# Substitutions in an antibody Fv against NinB

The target was the NinB protein of Gammaproteobacteria, or possibly one domain of it.

Target sequence: MTSQTFILPPEVADRDRIADNLRAFVMAALPGKRLKVVVQEAKKRRSDEQNRYLWGVVYPTILHSGQLDGWTAEDLHEYFLGEVFGWETVSGFGRKRMRPIRRSSGLSTTDFADYIARIQQRMAELGVYVPDPNE

Starting Fv: VH: EVQLVQSGAEVKKPGSSVKVSCKASGYIFTFYGINWVRQAPGQGLEWMGEIPLYADKTFYAQKFQGRVTITADKSTSTAYMELSSLRSEDTAVYYCARGGPPGRGSGLMVYWGQGTTVTVSS VL: DIQMTQSPSSLSASVGDRVTITCRISENIYKYLAWYQQKPGKAPKLLIYAADKLQDGVPSRFSGSGSGTDFTLTISSLQPEDFATYYCQHYDYPPYTFGQGTKLEIK

Structure prediction before any mutation:
């Protein structure tokens, strides 16, 4: 079953109008059924665009350069998150390993711009051109 | 072609130190780790340590902790292993080996140097 | 520390024989196990990684199996050039360790 999402912006007038629509929808939805309603902070939509660019353009461009035999896009993601934002050592059950400090797929607009710039700089040093998002 | 070329054979006295180099070519040096493995005459392989090169951490086998130092010079694509306080038991062939990509594992030793014989005798 | 035990320690076989070498590990390492071949005077050569994946350039008569704590290297039809010592190695997390080796002699 699909769910319905309402985005309530912080502007009072817009929030009031959408809340009225939400109330009307909830009162009419799935008559005779129990409903679950989830309220949470809406995440920035730019993270979806960032991911499409990153996984659809950046990592494939690097992999298709032929410089990194045997690598996957997931390998590049882990490597560059660690290179740009740092590595930490994690321990469990007497074992140690390295992992990137940043593990989230959603980066702020500022963090994302920095991430892409660092990747572009690093790959340019290796002769690999990684295009900007608007190219 | 991936190549790891090690420094030449060394004869050392007990109590001294040895530093073996491993020059890498044919790949992007900082995208892979370098492992060091030794083999005493007629014996098996013994892992000494790893420098992952894409992280700021070096790992050592407990047996060698305090006597071994693994370093790298990114500008020359060369890794080094230095073993101090040498004993006759340290007589062995010392290998460097390049690890795999992060997802395959830095401890997977795909490409090996030719080996460096270190003989410790009085 | 993770302990690795190979069986047998040595073995003799004829060209064409099927040879099996086992490796038992003291902890569950899932599939992070590699097999290496070493000929006298030469560096080791990777044969199998991830327990059962054949490294590029390795003949298909070599195969690996197992997961967890018990692993096997098989040579389906032994060739004269397969005279060597074979090592298992875990590469899950440092410290990494090798088995003690299995010396394969061809009659």
């Amino acid at each position: 079953m699909t769910s319905q999402t309402f985005i309530l912006p912080p502007e009072v007038a817009d929030r009031d109008r959408i809340a009225d629509n939400l109330r009307a929808f909830v009162m009419a939805a799935l008559p005779g059924k129990r409903l679950k309603v989830v309220v949470q902070e809406a995440k920035k939509r730019r993270s979806d665009e960032q991911n499409r660019y990153l996984w659809g353009v950046v990592y494939p461009t690097i992999l298709h350069s032929g410089q990194l035999d045997g690598w996957t896009a997931e390998d590049l993601h882990e490597y560059f998150l660690g290179e740009v934002f740092g590595w930490e050592t994690v321990s469990g059950f007497g074992r140690k390993r390295m992992r990137p400090i940043r593990r989230s797929s959603g980066l702020s607009t500022t963090d994302f711009a920095d991430y892409i710039a660092r990747i572009q700089q690093r790959m340019a040093e290796l002769g690999v051109y990684v295009p900007d998002p608007n190219e | 072609e991936v190549q790891l070329v090690q420094s030449g054979a060394e004869v050392k006295k007990p109590g001294s130190s040895v530093k073996v180099s491993c020059k890498a070519s044919g790949y992007i040096f900082t995208f892979y780790g370098i492992n060091w493995v030794r083999q005493a005459p007629g014996q098996g392989l013994e892992w000494m340590g790893e420098i992952p090169l894409y992280a700021d951490k070096t790992f050592y086998a407990q047996k060698f902790q305090g006597r071994v130092t693994i370093t790298a010079d990114k500008s020359t694509s060369t890794a080094y292993m230095e073993l101090s306080s040498l004993r006759s038991e340290d007589t062995a062939v010392y290998y460097c080996a390049r690890g795999g990509p992060p997802g395959r594992g830095s401890g997977l030793m795909v490409y090996w140097g030719q080996g460096t014989t270190v003989t410790v005798s009085s | 520390d993770i302990q690795m035990t190979q069986s047998p320690s040595s073995l003799s076989a004829s060209v064409g024989d099927r040879v099996t070498i086992t490796c038992r590990i003291s902890e569950n390492i899932y599939k992070y196990l590699a097999w290496y071949q070493q000929k006298p005077g030469k560096a080791p050569k990777l044969l199998i990684y991830a327990a059962d994946k054949l490294q590029d350039g390795v003949p298909s008569r070599f195969s690996g199996s197992g997961s967890g704590t018990d692993f096997t290297l098989t040579i389906s039809s032994l060739q004269p050039e397969d005279f060597a010592t074979y090592y298992c190695q875990h590469y899950d997390y440092p410290p990494y360790t090798f088995g003690q080796g299995t010396k394969l002699e061809i009659k």

The site comprised a loop around W71, helical residues including Y79, R122 and L126, and strands bearing W87, M98 and the basic run R95, K96 and R97.

Binder residues are marked HC (heavy chain) or LC (light chain) and numbered sequentially along each chain; unmarked residues belong to NinB. All structures and effects on binding came from computed models of the complex, with nothing measured. Each trial was compared with the reference, the best design up to that point.

## Trial 1: HC Y32S and LC Y93F

HC Y32S with LC Y93F ranked worse than the starting Fv, which remained the reference. HC Y32 had packed against W71 and hydrogen-bonded to it, whereas serine hardly reached it. LC F93 preserved the packing along R95 to R97, so the serine seemed the likelier cause, although LC D92 also lost its salt bridge to R95.

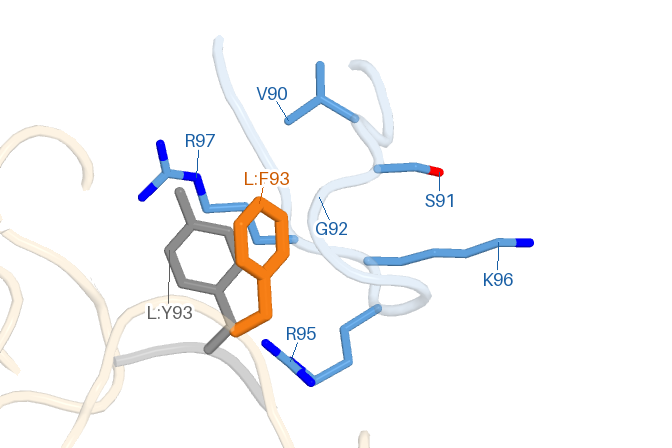
LC Y93F beside R95, K96 and R97, with the old side chain gray, the new one orange and target residues blue. Each close-up shows one of several predicted models, with close polar atoms joined by dashes; the text goes by what most predictions agree on, which may be fewer bonds.

## Trial 2: HC P101K/R104H

HC P101K/R104H left predicted affinity about the same and was not kept. Lysine retained the packing on W71 and added a salt bridge to D75 and a hydrogen bond to the G70 backbone. Histidine also bonded to D75. Lost contacts, from HC F31 to R122 and HC G103 to D75, may have offset these gains.

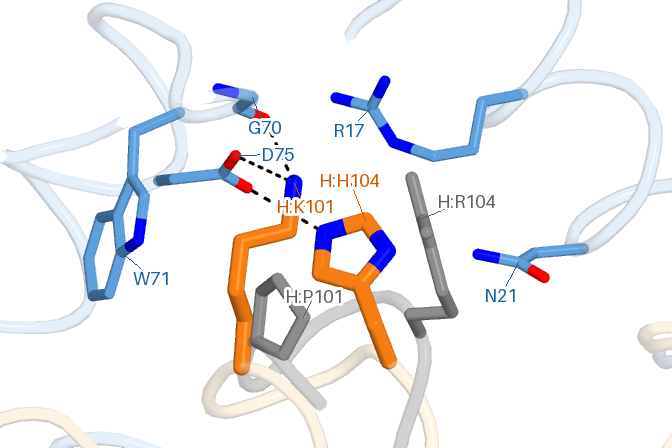
HC P101K/R104H near G70, W71 and D75, with the old binder superposed on the new pose.

## Trial 3: HC G107I and LC Y93D

HC G107I with LC Y93D ranked about level with the reference and was set aside. HC position 107 made no lasting contact in either form. The aspartate gave up packing on K96 and R97 but hydrogen-bonded to the R95 backbone, perhaps an even exchange.

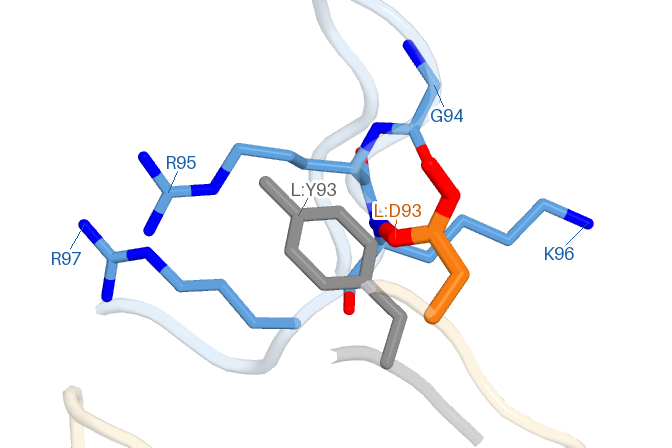
LC Y93D beside G94, R95, K96 and R97.

## Trial 4: HC F31T and LC Y93L

HC F31T with LC Y93L was far less likely to bind, by the model, and was discarded. HC F31 had lain against L68, W71, Y79, R122 and L126, a largely hydrophobic patch that threonine was probably too small to cover. The variant could not be placed reliably, however, leaving its contacts and each substitution's share unknown.

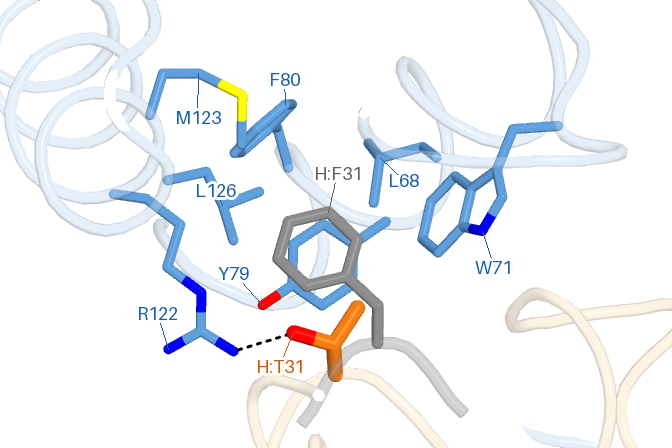
HC F31T among L68, W71, Y79, R122 and L126.

## Trial 5: HC Y32E/P101Y

HC Y32E/P101Y was predicted to weaken binding, so the reference stood. Both new residues still touched W71, and the tyrosine added a hydrogen bond to D75. HC F31 lost R122, though, and HC G103 lost its bond to D75. Glutamate may also have been a poor partner for a loop containing the acidic D69.

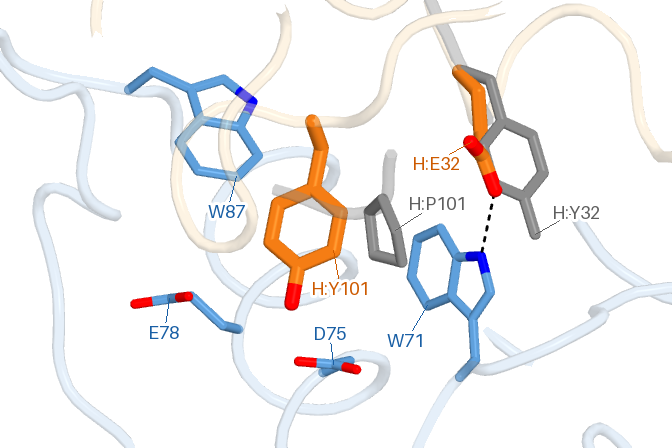
HC Y32E/P101Y near W71, D75 and E78, with the old binder superposed on the new pose.

## Trial 6: LC P94A

LC P94A ranked better and became the reference. Proline had only grazed K96, whereas alanine formed a backbone-to-backbone hydrogen bond with it. Proline lacks an amide hydrogen and restricts the chain, so its removal plausibly let CDR-L3 pair with the target strand. This apparently outweighed losing the bonds from LC D92 to R95 and HC G103 to D75.

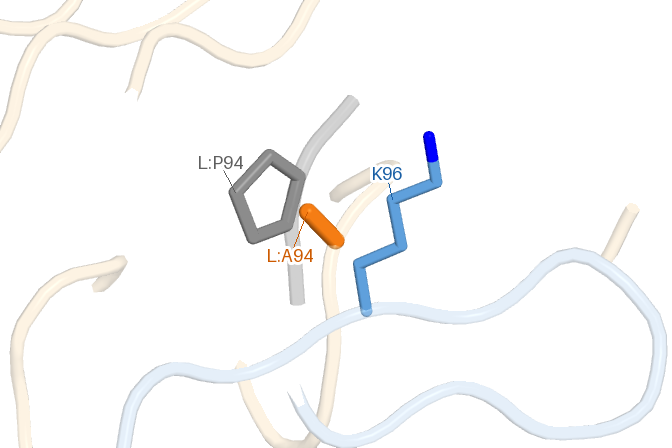
LC P94A beside K96.

## Trial 7: HC T30S/P102N

Predicted affinity was lower with HC T30S/P102N, which was dropped. Serine kept the hydrogen bond to R122, and asparagine kept the packing on W71 and Y79, so the contacts did not explain the decline. The proline may have helped hold CDR-H3 in shape.

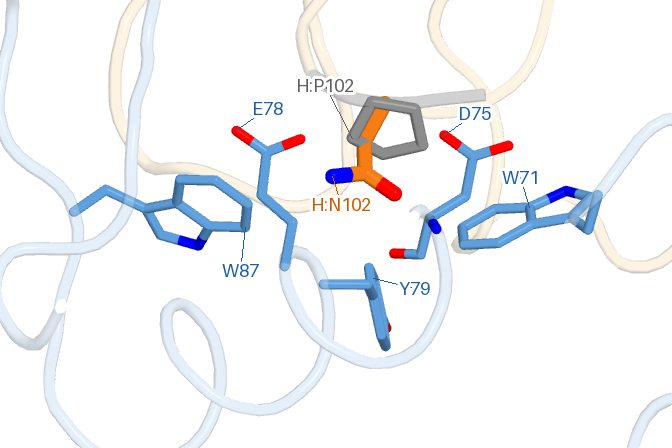
HC P102N near W71, D75, Y79 and W87.

## Trial 8: HC F31I and LC Y93H

HC F31I with LC Y93H made little difference to the ranking and was not adopted. Isoleucine held W71 and Y79 but lost L68 and L126, while histidine retained only R95. New packing elsewhere, including HC P102 on W87 and LC A94 on K96, may have compensated.

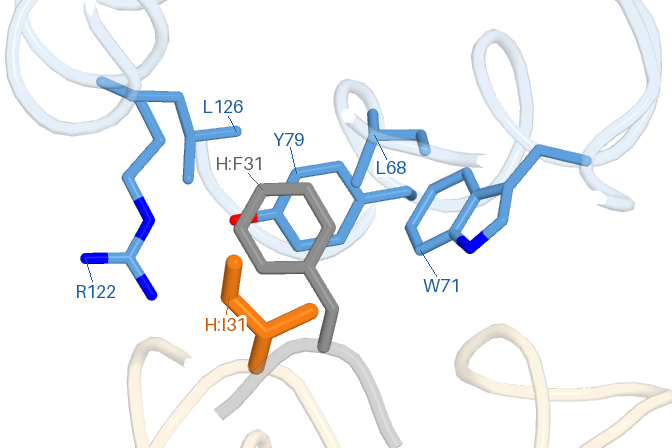
HC F31I among L68, W71, Y79 and L126.

## Trial 9: HC F31D/G103D

HC F31D/G103D ranked far worse and was rejected. HC D31 traded broad hydrophobic packing for a hydrogen bond to Y79 and a salt bridge to R122. HC D103 paired with R97 but sat near the like charge of E78. The new ion pairs probably could not repay the lost packing and the repulsion.

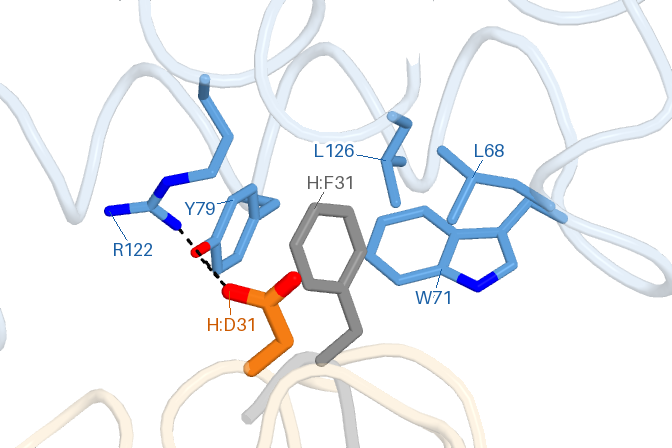
HC F31D among L68, W71, Y79, R122 and L126.

## Trial 10: HC F31I/P101M

HC F31I/P101M was predicted to weaken binding greatly and went no further. Methionine touched W71 and D75, as proline had, but isoleucine now reached only Y79. Because the same isoleucine had been tolerated in trial 8, the damage probably came from the methionine or from the combination.

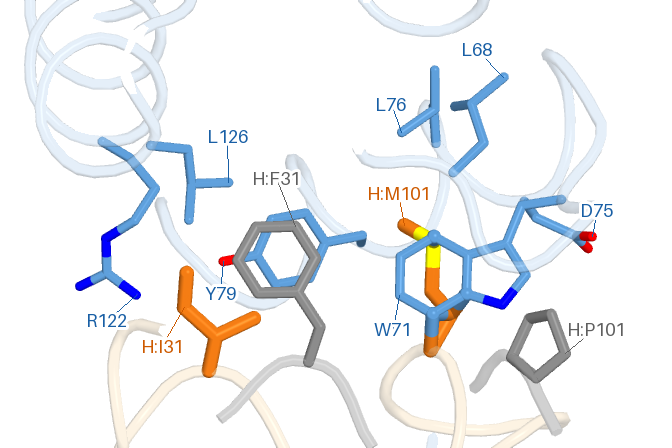
HC F31I/P101M near L68, W71, D75 and Y79.

## Trial 11: LC D92L/Y93R

With LC D92L/Y93R, predicted affinity was far lower, and the reference was retained. LC position 92 lost its backbone hydrogen bond to R97. Arginine bonded to the G94 backbone but gave up packing on K96 and R97, and the bond between LC A94 and K96 disappeared. A more positive loop was probably ill suited to this basic strand.

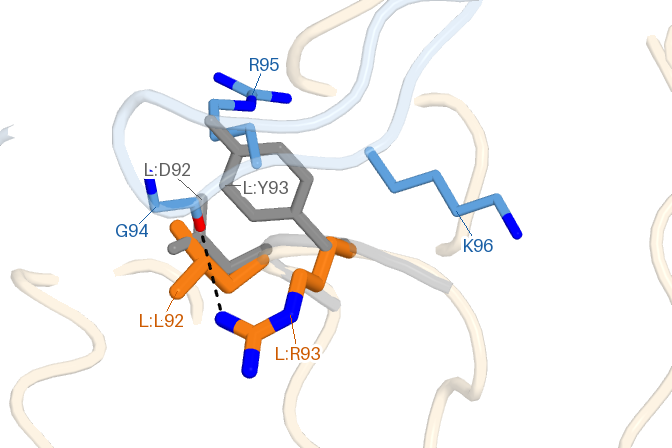
LC D92L/Y93R near G94, R95 and K96, with the old binder superposed on the new pose.

## Trial 12: HC Y54A/G103P

HC Y54A/G103P was predicted to strengthen binding and joined LC P94A in the reference. Alanine preserved the packing on Y79 and W87 and the backbone hydrogen bond to W87, suggesting that the tyrosine ring was dispensable. Where glycine had made only glancing contact, proline packed against E78, W87 and M98 and may have stiffened CDR-H3. Neither substitution was tested alone.

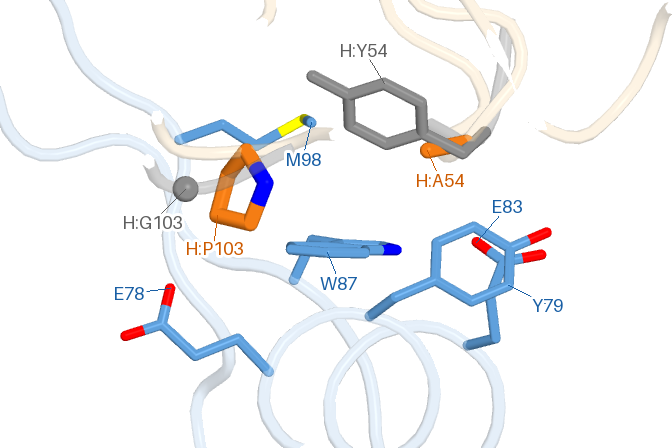
HC Y54A/G103P near E78, Y79, W87 and M98.

## Trial 13: LC D92T

LC D92T left the ranking essentially unchanged and was not carried forward. Threonine lost the salt bridge to R97, while LC Y93 gained packing on that residue. The ion pair therefore appeared replaceable.

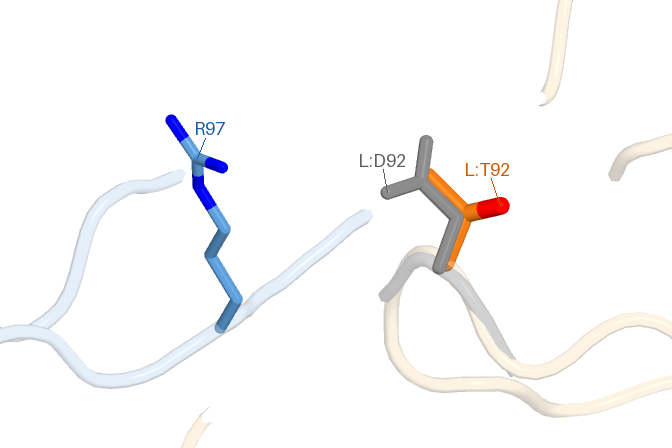
LC D92T beside R97.

## Trial 14: HC I28F/F31P

HC I28F/F31P was less likely to bind, by the model, and was discarded. HC F28 merely kept the contact that isoleucine had made with L126. HC P31 held W71 and Y79 but lost L68, F80, R122 and L126, and this smaller footprint was the likeliest explanation.

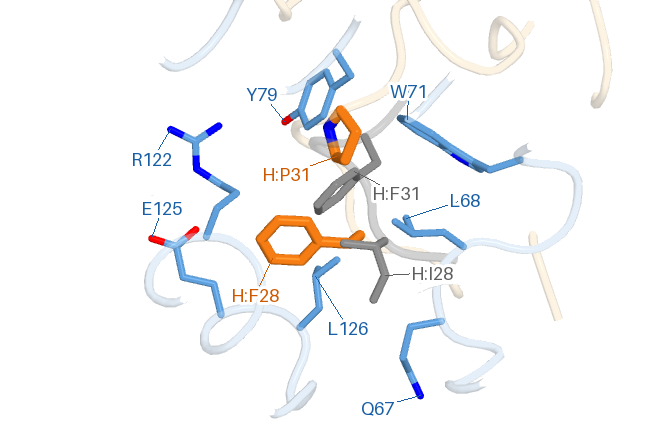
HC I28F/F31P near L68, W71, Y79 and L126.

## Trial 15: HC F31L/Y32M

HC F31L/Y32M ranked far worse, leaving the reference in place. Leucine reached L68, Y79 and L126 but no longer W71, F80 or R122. Methionine lay against W71 without the tyrosine's hydrogen bonds to W71 and the D69 backbone, and HC R98 lost its salt bridge to D69. Hydrophobicity alone seemed insufficient to replace the two rings.

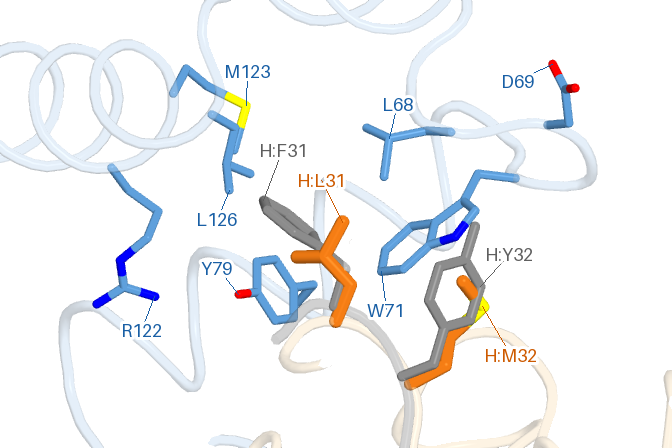
HC F31L/Y32M near L68, D69, W71 and Y79.

## Trial 16: HC I28P and LC A94Y

Predicted affinity was higher with HC I28P and LC A94Y, and both were kept. Proline touched L68 as well as L126. Tyrosine preserved the backbone hydrogen bond to K96 and added packing against it, while HC F31 exchanged F80 for M123. Either substitution, or both, could have supplied the gain.

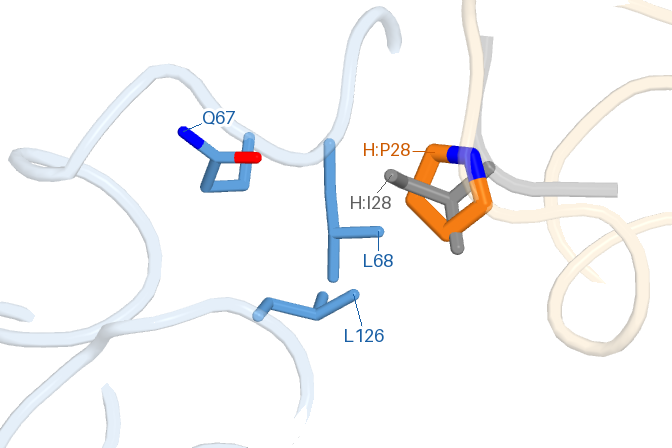
HC I28P beside Q67, L68 and L126.

## The design with HC I28P/Y54A/G103P and LC P94Y

The best design combined the substitutions retained in trials 6, 12 and 16. It ranked far better than the starting Fv, and its interface was predicted with confidence.

Final Fv: VH: EVQLVQSGAEVKKPGSSVKVSCKASGYPFTFYGINWVRQAPGQGLEWMGEIPLAADKTFYAQKFQGRVTITADKSTSTAYMELSSLRSEDTAVYYCARGGPPPRGSGLMVYWGQGTTVTVSS VL: DIQMTQSPSSLSASVGDRVTITCRISENIYKYLAWYQQKPGKAPKLLIYAADKLQDGVPSRFSGSGSGTDFTLTISSLQPEDFATYYCQHYDYYPYTFGQGTKLEIK

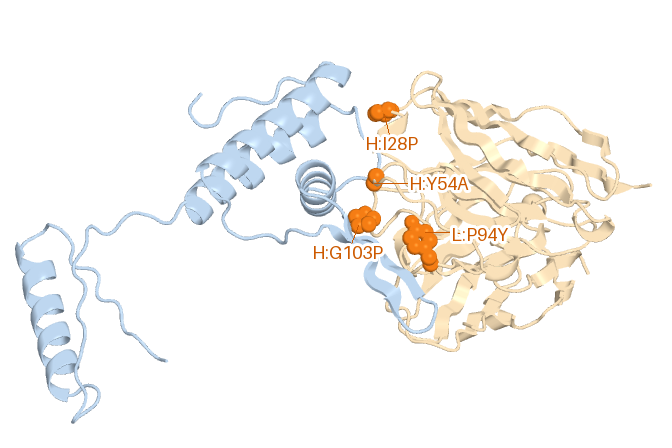
The final complex, with NinB pale blue, the binder pale orange and side chains that differ from the start as orange spheres.

## What the predictions favored against NinB

In CDR-H1, the predictions favored two aromatic residues: HC F31 spanning the patch formed by L68, W71, Y79 and L126, and HC Y32 supplying packing on W71 and hydrogen bonds to W71 and D69. No variant replacing either ranked better. Around them, compact residues fitted well, with HC P28 against L68 and L126, HC A54 against Y79 and W87, and prolines at HC positions 101 to 103 running from W71 to M98.

In CDR-L3, the models favored a residue at LC position 94 able to pair its backbone with K96, as alanine and tyrosine did. LC positions 92 and 93 tolerated some change beside the basic strand.

The changes to avoid, inferred from paired substitutions, were small or charged residues at HC positions 31 and 32, an acid next to E78, and added positive charge facing R95 to R97. Extra salt bridges did not by themselves improve the ranking; the predicted gains accompanied backbone pairing and broader packing.